Side-chain swaps in a nanobody designed against a Rap1a immunity protein domain

The starting design is a 120-residue nanobody (VHH) modelled against a Rap1a immunity protein domain-containing protein from Alphaproteobacteria. It sits on a largely helical surface in the target's C-terminal region, which it meets with all three CDR loops and part of its framework. Every structure and every effect on binding described here comes from computation rather than experiment.

Target sequence: MRKSSLAQIAAITAIAFASSMPTYAASESVKTKEFLTYDYASQEYFIKLTINTATVIATQIRPDMAQCIASWYGDTPAETKKKDAEILATMKRLPETYPSAVLIAILQKHCGKFGK

Starting nanobody sequence: QVQLQESGGGLVQPGGSLRLSCAASGLTDDVDFESWYRQAPGKERELVATTSTGGFYTQYADSVKGRFTISRDNAKNTVSLQMNSLKPEDTAVYYCNLVELPDDGADQYWGQGTQVTVSS

Here is the predicted structure of the unmutated complex.
């Protein structure tokens, strides 16, 4: 049954995607101090996902901010690795906040605020 | 120099209310986060409430959710903590904390604290 196979593939894909989301990002109850104990790959994934999402949102409501975020973060591994390190250093000074809140504040400080 | 002055502490009976205020002077740029912390005798300082200046992020400690409300008055450049249904375990020195994110890093400022005592 090809019709039910396609529907089940879509449902299975949605379930697998939901189950692969990082718990700390989905629950957002993880504080920065705990986030900083995670391995670097998890930290890097969170940072890149959050920046990509913020840029997509900015493209729709603040295109100049989207360009600023892209230019500020960079597009080579060397550039983005340097920015990830700076972001993590700022997070170390704010252990009782949440990583997403710190990251959004950093983007807004450099590139203007989303809600103007 | 940035200076923070807390006010509004005091002695109150269980179930009572207090409103803390934090007045800031000497700020050179926009504040990014505003927080209240508390420290009971012999304990580590703990976060009570945090809010971002734009309001995109607000957090409360589990022990105070539903009882405490953090708010900001932009015209007066003050941050406040409304504390309702106070319990003896809320007894502590309460500190105001402001965070500015400059080009790189983070600058934090602390007040000297105001005593809150909940006792019959």
């Amino acid at each position: 049954m090809r019709k039910s196979s396609l529907a089940q593939i879509a449902a299975i894909t949605a379930i697998a995607f939901a189950s692969s989301m990082p718990t700390y990002a989905a629950s957002e109850s993880v504080k920065t101090k705990e986030f900083l104990t995670y391995d670097y790959a998890s930290q890097e994934y969170f940072i890149k996902l959050t920046i990509n999402t913020a840029t997509v949102i900015a493209t729709q409501i603040r295109p100049d901010m989207a360009q600023c975020i892209a230019s500020w973060y960079g597009d080579t591994p060397a550039e983005t690795k340097k920015k990830d390190a700076e972001i993590l250093a700022t997070m170390k000074r704010l252990p009782e906040t949440y990583p997403s809140a710190v990251l959004i504040a950093i983007l807004q400080k450099h590139c203007g605020k989303f809600g103007k | 120099q940035v200076q923070l002055q807390e006010s509004g502490g005091g002695l109150v009976q269980p179930g009572g209310s207090l409103r803390l205020s934090c007045a800031a002077s000497g700020l050179t740029d926009d504040v990014d986060f505003e927080s209240w912390y508390r420290q009971a005798p012999g304990k580590e300082r703990e976060l009570v409430a945090t809010t971002s200046t734009g309001g995109f992020y607000t957090q409360y400690a589990d022990s105070v959710k539903g009882r405490f409300t953090i708010s900001r008055d932009n015209a007066k450049n003050t941050v406040s903590l409304q504390m309702n249904s106070l319990k003896p375990e809320d007894t502590a020195v309460y500190y105001c904390n402001l965070v500015e994110l400059p080009d790189d890093g983070a600058d934090q400022y602390w007040g000297q604290g105001t005593q809150v005592t909940v006792s019959s």

Residues are numbered sequentially along each chain, not by an antibody scheme. In CDR1, the backbone of Asp30 hydrogen-bonds to target Lys109, Asp32 forms a salt bridge with the same lysine, and Phe33 rests on target Ala101, Val102 and Ala105. In CDR2, Phe56, Tyr57 and Gln59 together cover target Tyr98, Ala101, Ile104 and Ala105. CDR3 places Val99 against target Leu94 and Leu101 against target Ala105 and Ile106, while its Ala106 and Gln108 hydrogen-bond to target Arg93. Framework residues Tyr37 and Leu47 lie against target Glu96. This design is the first running best.

Trial 1 puts glutamate in place of Tyr57 in CDR2, and the variant is predicted to be a worse binder than the running best. The tyrosine lies against target Tyr98 and Ala101. The glutamate variant cannot be placed reliably, so its contacts are unknown, but a carboxylate is plausibly a poor substitute for a ring beside aromatic and methyl groups. Tyr57 stays.

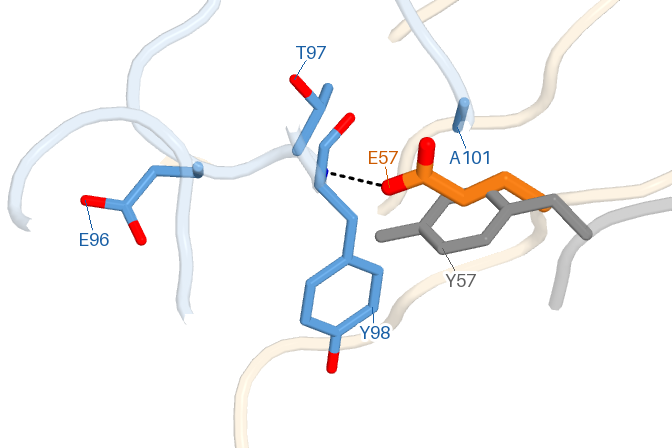
Glutamate in place of binder Tyr57, near target Tyr98 and Ala101, with the old side chain gray, the new one orange and target residues blue. Throughout, dashed lines are the polar contacts of just the one model drawn; the text follows the consensus of the predictions, so the two can differ.

Trial 2 puts threonine in place of Phe56 in CDR2 and glutamate in place of Asp107 in CDR3, after which the binder is expected to lose affinity. Phe56 covers a nonpolar patch of target Ala101, Ile104 and Ala105, whereas the small threonine only grazes target Gln108. Either acid at binder position 107 merely brushes target Arg93. Lost hydrophobic packing is the likelier cause, although the swaps are not tested separately. Neither is kept.

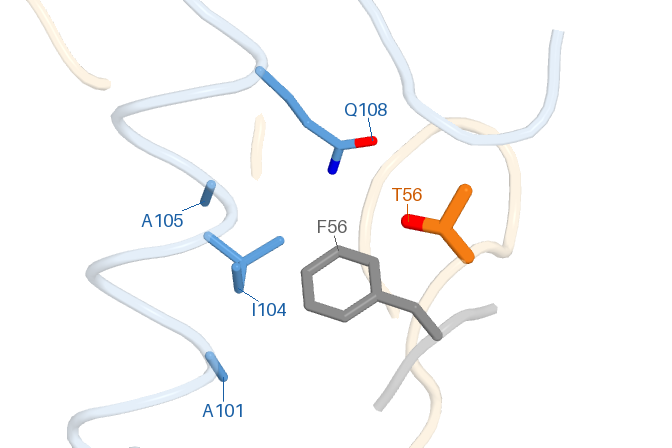
Threonine in place of binder Phe56, with target Ala101, Ile104, Ala105 and Gln108.

In trial 3, the variant with lysine in place of Gly54 in CDR2 and histidine in place of Gln108 in CDR3 is modelled to bind more tightly than the running best. The glycine has no lasting contact, but the long lysine reaches target Gln108 and Lys113. The histidine preserves the glutamine's hydrogen bond to the backbone of target Arg93. Elsewhere, binder Asp30 gains a salt bridge with target Lys109, binder Gln59 bonds to the backbone of target Glu96, and binder Asp104 meets target Glu86, while binder Phe33 leaves target Ala101. The gain cannot be assigned to either swap alone, and both are carried forward.

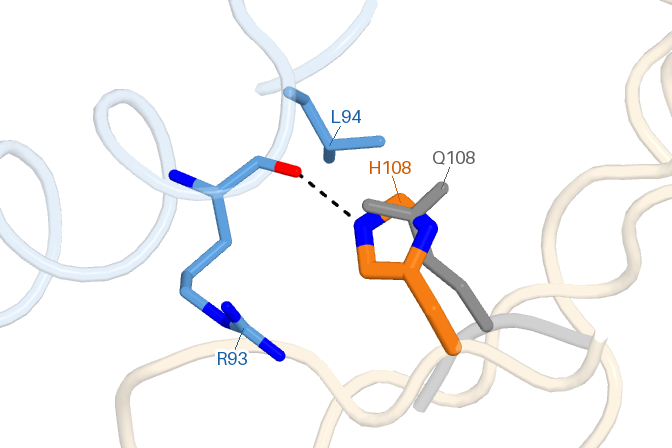
Histidine in place of binder Gln108, with target Arg93 and Leu94.

Trial 4 assesses tryptophan in place of binder Tyr57, and predicted binding is on par with that of the running best. Both rings lie against target Tyr98 and Ala101, although the salt bridge from binder Asp30 to target Lys109 is lost. The site appears to accept either aromatic side chain without rewarding the larger one. Tyr57 is retained.

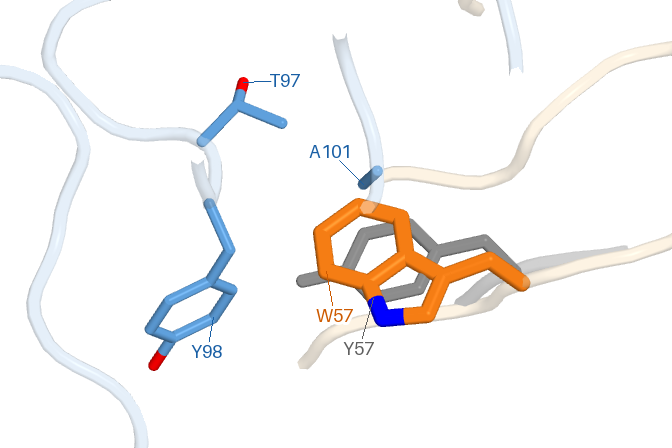
Tryptophan in place of binder Tyr57, with target Thr97, Tyr98 and Ala101.

Trial 5 introduces phenylalanine in place of Val99 in CDR3, and computed affinity is maintained. The ring keeps the valine's contact with target Leu94 and extends to target Arg93. Binder Asp107 gains a salt bridge with that arginine, and binder Leu101 reaches target Lys109. In exchange, binder Asp104 and Ala106 lose their packing on target Glu86 and Arg93, respectively, and binder Gly105 loses its backbone hydrogen bond to target Thr90. These changes may simply cancel, and Val99 stays.

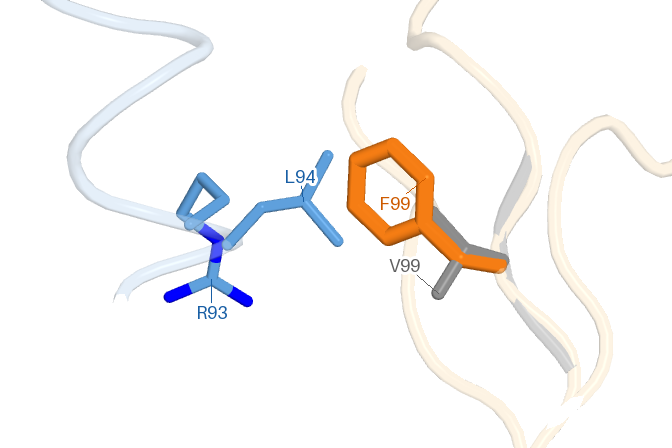
Phenylalanine in place of binder Val99, with target Arg93 and Leu94.

With tryptophan in place of Leu101 in CDR3, the trial 6 variant is predicted to be a far worse binder than the running best. The leucine rests on target Ala105. The tryptophan spreads over target Thr90, Leu94, Ala105, Ile106 and Lys109, and its backbone bonds to that lysine. Binder Phe33 also regains target Ala101. However, target Lys109 loses its hydrogen bond with the backbone of binder Asp30, and both its packing and its salt bridge with binder Asp32. The bulky indole seems to win its contacts by displacing more valuable ones made by CDR1. The swap is dropped.

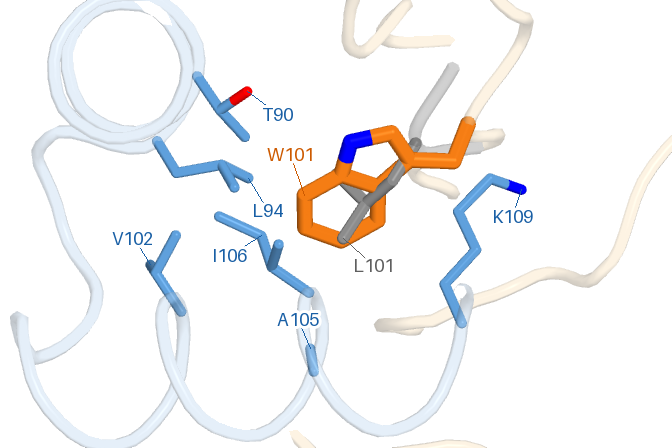
Tryptophan in place of binder Leu101, with target Thr90, Leu94, Ala105, Ile106 and Lys109.

After trial 7 puts glutamate in place of binder His108, the binder is expected to show a large loss in affinity. The histidine hydrogen-bonds to the backbone of target Arg93, a residue the glutamate hardly reaches. Histidine and the original glutamine can both donate a hydrogen bond to a backbone carbonyl, and a charged glutamate cannot, which may explain the result. The salt bridge from binder Asp30 to target Lys109 also disappears, as do the contacts of binder Asp104 and Gly105 with target Glu86 and Thr90. His108 stays.

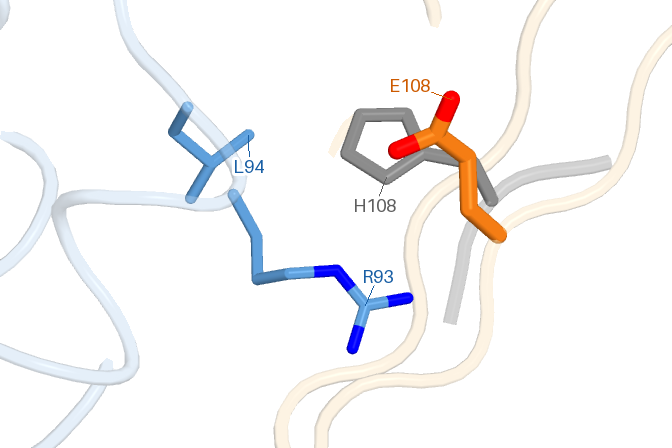
Glutamate in place of binder His108, with target Arg93 and Leu94.

In trial 8, the variant with glycine in place of Asp104 in CDR3 is modelled to bind more tightly than the running best. The aspartate presses against target Glu86, another acid, whereas the glycine only skims target Glu86, Ala89 and Thr90. Binder Asp103 gains a hydrogen bond to target His110, though it now brings its own negative charge near target Glu86, and binder Asp30 loses its salt bridge with target Lys109. Relief of repulsion is therefore at most a partial explanation, and a more flexible loop may also help. Gly104 is carried forward.

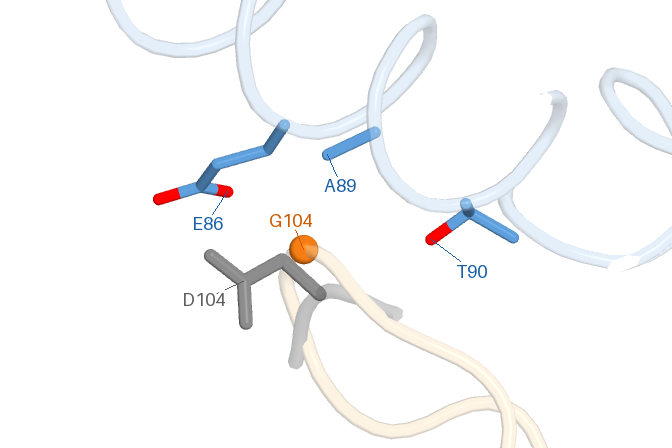
Glycine in place of binder Asp104, with target Glu86, Ala89 and Thr90.

Trial 9 assesses glutamine in place of Leu101 together with asparagine in place of Asp103, both in CDR3, and predicted binding is much weaker than that of the running best. Beforehand, the leucine touches target Ala105 and the aspartate bonds to target His110 near target Glu86. The variant yields no dependable structure for comparison. A polar amide may suit the leucine's nonpolar site poorly, but the two effects cannot be separated. Neither swap is kept.

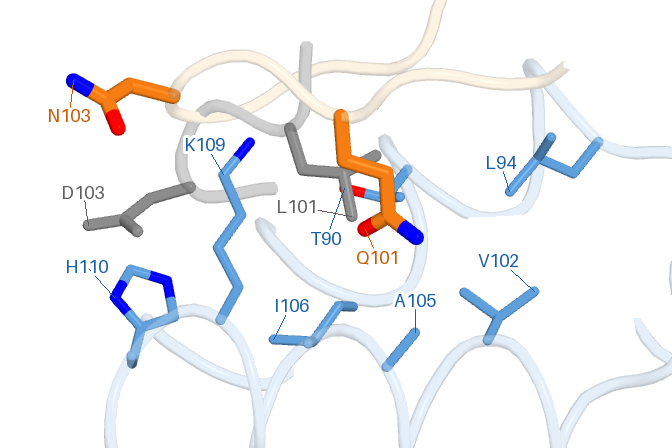
Glutamine in place of binder Leu101 and asparagine in place of binder Asp103, with target Leu94, Ala105, Ile106, Lys109 and His110.

Trial 10 introduces leucine in place of binder Tyr57 and isoleucine in place of binder Gly104, and computed affinity worsens. The tyrosine here touches target Thr97, Tyr98 and Ala101, of which the leucine keeps only the alanine. The isoleucine leans on target Glu86, while binder Asp103 moves away from that acid and loses its bond to target His110. New contacts from binder Leu101 to target Ile106 and from binder Ala106 to target Leu94 apparently do not compensate. Either swap could be responsible, and both are dropped.

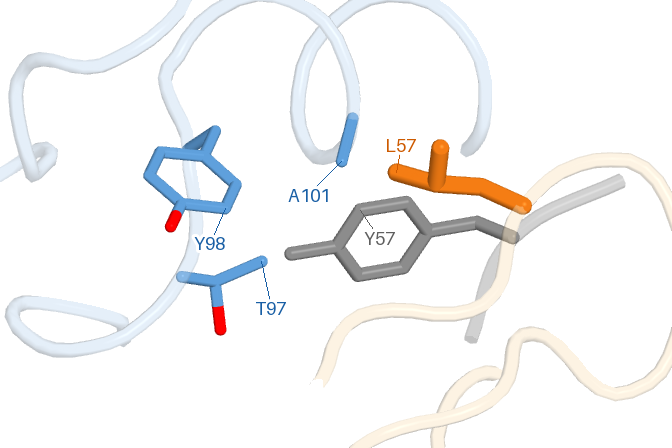
Leucine in place of binder Tyr57, with target Thr97, Tyr98 and Ala101.

With serine in place of Thr53 in CDR2, the trial 11 variant is predicted to be neither a better nor a worse binder than the running best. Neither residue makes a persistent contact with the target, so the missing methyl group presumably matters little. Thr53 stays.

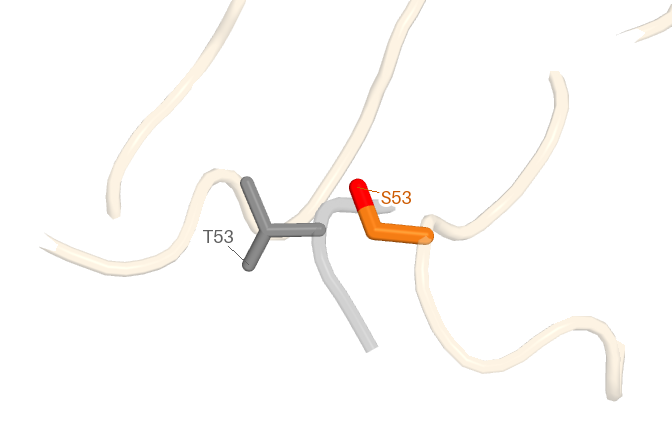
Serine in place of binder Thr53, with no target residue near enough to be drawn.

After trial 12 puts isoleucine in place of Glu100 in CDR3, the binder is expected to roughly match the running best in affinity. The glutamate has no regular partner on the target, and the isoleucine only brushes target Lys109. Binder Asp29 gains a salt bridge with that lysine and binder Leu101 reaches target Ile106, but the contacts do not explain why these additions bring no benefit. Glu100 is retained.

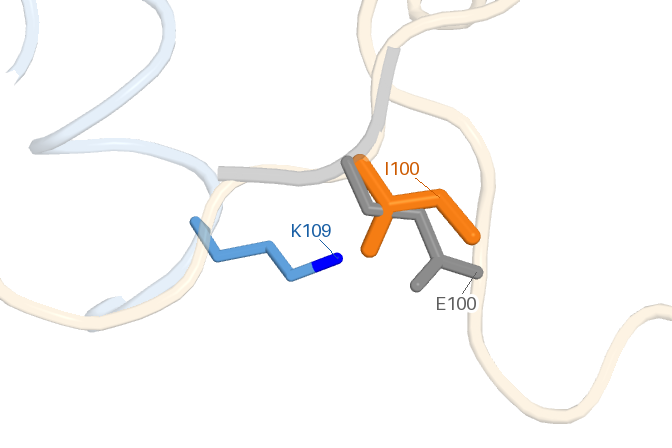
Isoleucine in place of binder Glu100, with target Lys109.

In trial 13, the variant with arginine in place of binder Leu101 is modelled to bind far less tightly than the running best. The leucine sits on target Ala105, while the arginine's placement is too uncertain to interpret. A long cationic side chain would plausibly fit badly in a nonpolar site bordered by target Lys109. Leu101 stays.

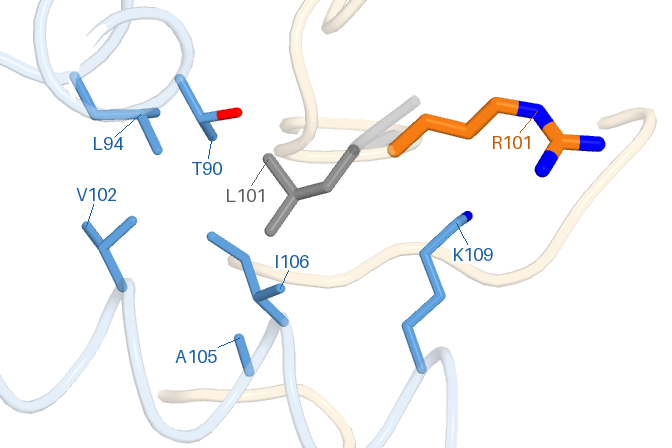
Arginine in place of binder Leu101, with target Leu94, Val102, Ala105, Ile106 and Lys109.

Trial 14 assesses leucine in place of binder Tyr57 with isoleucine in place of binder Leu101, and predicted binding is weaker than that of the running best. Leucine at position 57 again keeps target Ala101 but gives up target Thr97 and Tyr98. The isoleucine retains target Ala105 and adds target Thr90 and Ile106. The missing ring, shared with trial 10, is the natural suspect, though no variant carries that leucine alone. Neither swap is kept.

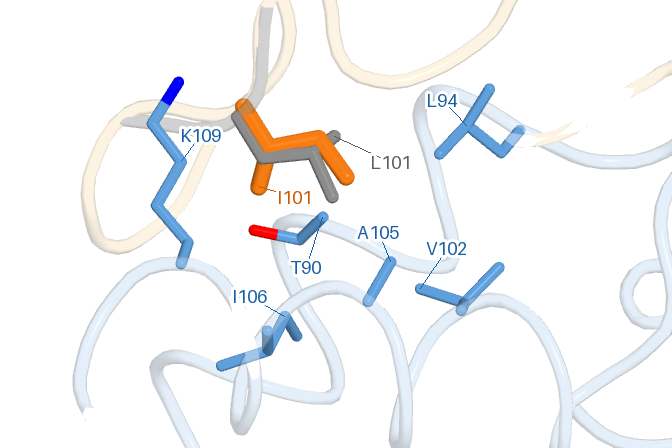
Isoleucine in place of binder Leu101, with target Thr90, Ala105 and Ile106.

Trial 15 introduces leucine in place of Pro102 in CDR3, and computed affinity improves. The proline makes only glancing contact with target Thr90, whereas the leucine hydrogen-bonds to it through its backbone. The backbone of binder Gly104 also gains a bond to that threonine, and binder Leu101 extends its packing to target Leu94 and Ile106. Proline restricts the main chain and lacks an amide hydrogen, so the benefit probably comes from letting the loop settle, more than from the leucine side chain. Leu102 is carried forward.

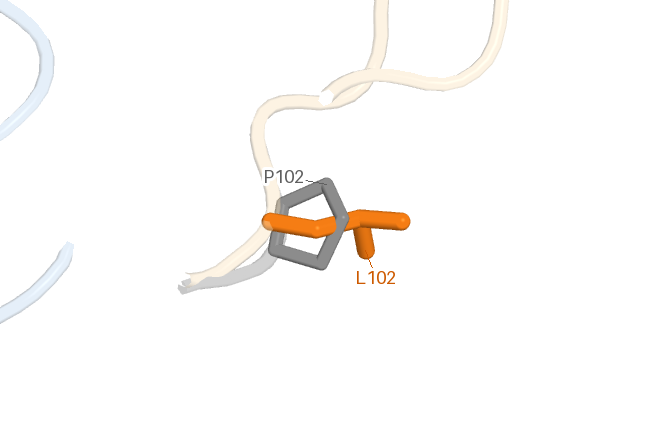
Close-up of leucine in place of binder Pro102.

With glutamate in place of Lys54 in CDR2, the trial 16 variant is predicted to bind neither better nor worse than the running best. The lysine lies along target Gln108 and Lys113, and the glutamate keeps only the latter. That a charge reversal is tolerated suggests that this position does not depend on a positive charge. Lys54 stays.

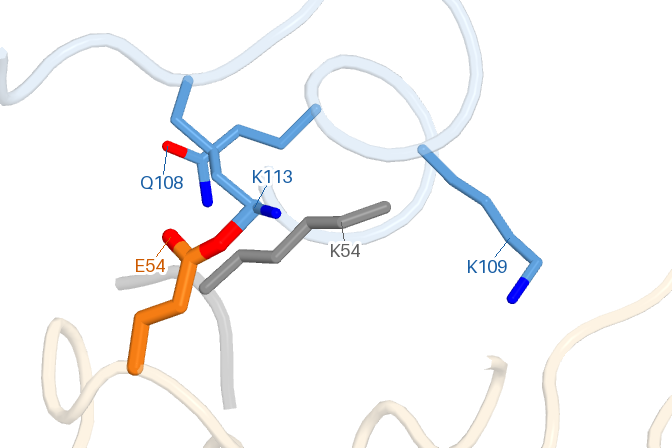
Glutamate in place of binder Lys54, with target Gln108, Lys109 and Lys113.

The best design overall comes from trial 15. It has lysine in place of Gly54, leucine in place of Pro102, glycine in place of Asp104 and histidine in place of Gln108. It is predicted to bind far better than the starting design, and its interface is modelled with confidence.

Final nanobody sequence: QVQLQESGGGLVQPGGSLRLSCAASGLTDDVDFESWYRQAPGKERELVATTSTKGFYTQYADSVKGRFTISRDNAKNTVSLQMNSLKPEDTAVYYCNLVELLDGGADHYWGQGTQVTVSS

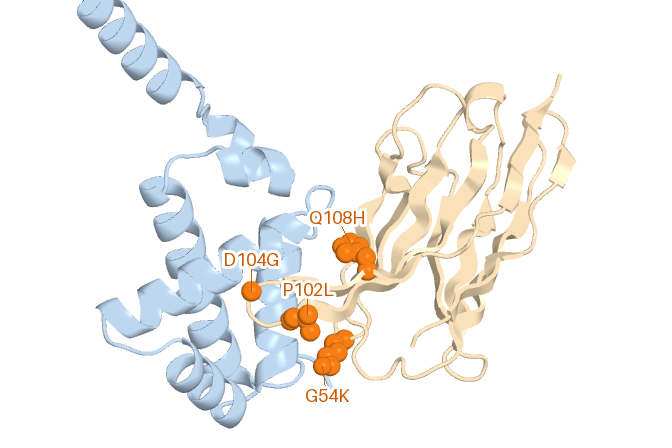
The whole final complex, with the target pale blue, the binder pale orange and the side chains that differ from the start as orange spheres.

Against this target, the predictions favor nonpolar packing flanked by hydrogen bonds. Binder position 101 is best served by a medium-sized aliphatic side chain, with leucine lying on target Leu94, Ala105 and Ile106. Position 57 favors an aromatic ring against target Tyr98 and Ala101, and Phe56 seems worth keeping, although that evidence comes from a paired swap. Position 108 favors a hydrogen-bond donor for the backbone of target Arg93. Positions 102 to 105 do best as a pliable loop that offers its backbone to target Thr90 and its Asp103 to target His110, while CDR1 holds target Lys109 through the Asp30 backbone and the Asp32 salt bridge.

The predictions disfavor tryptophan or arginine at binder position 101, glutamate at 57 or 108, proline at 102 and aspartate at 104. Positions 53, 54, 99 and 100 tolerate the single swaps tried there without gain. Added contacts do not by themselves raise predicted affinity, least of all when they cost CDR1 its hold on target Lys109.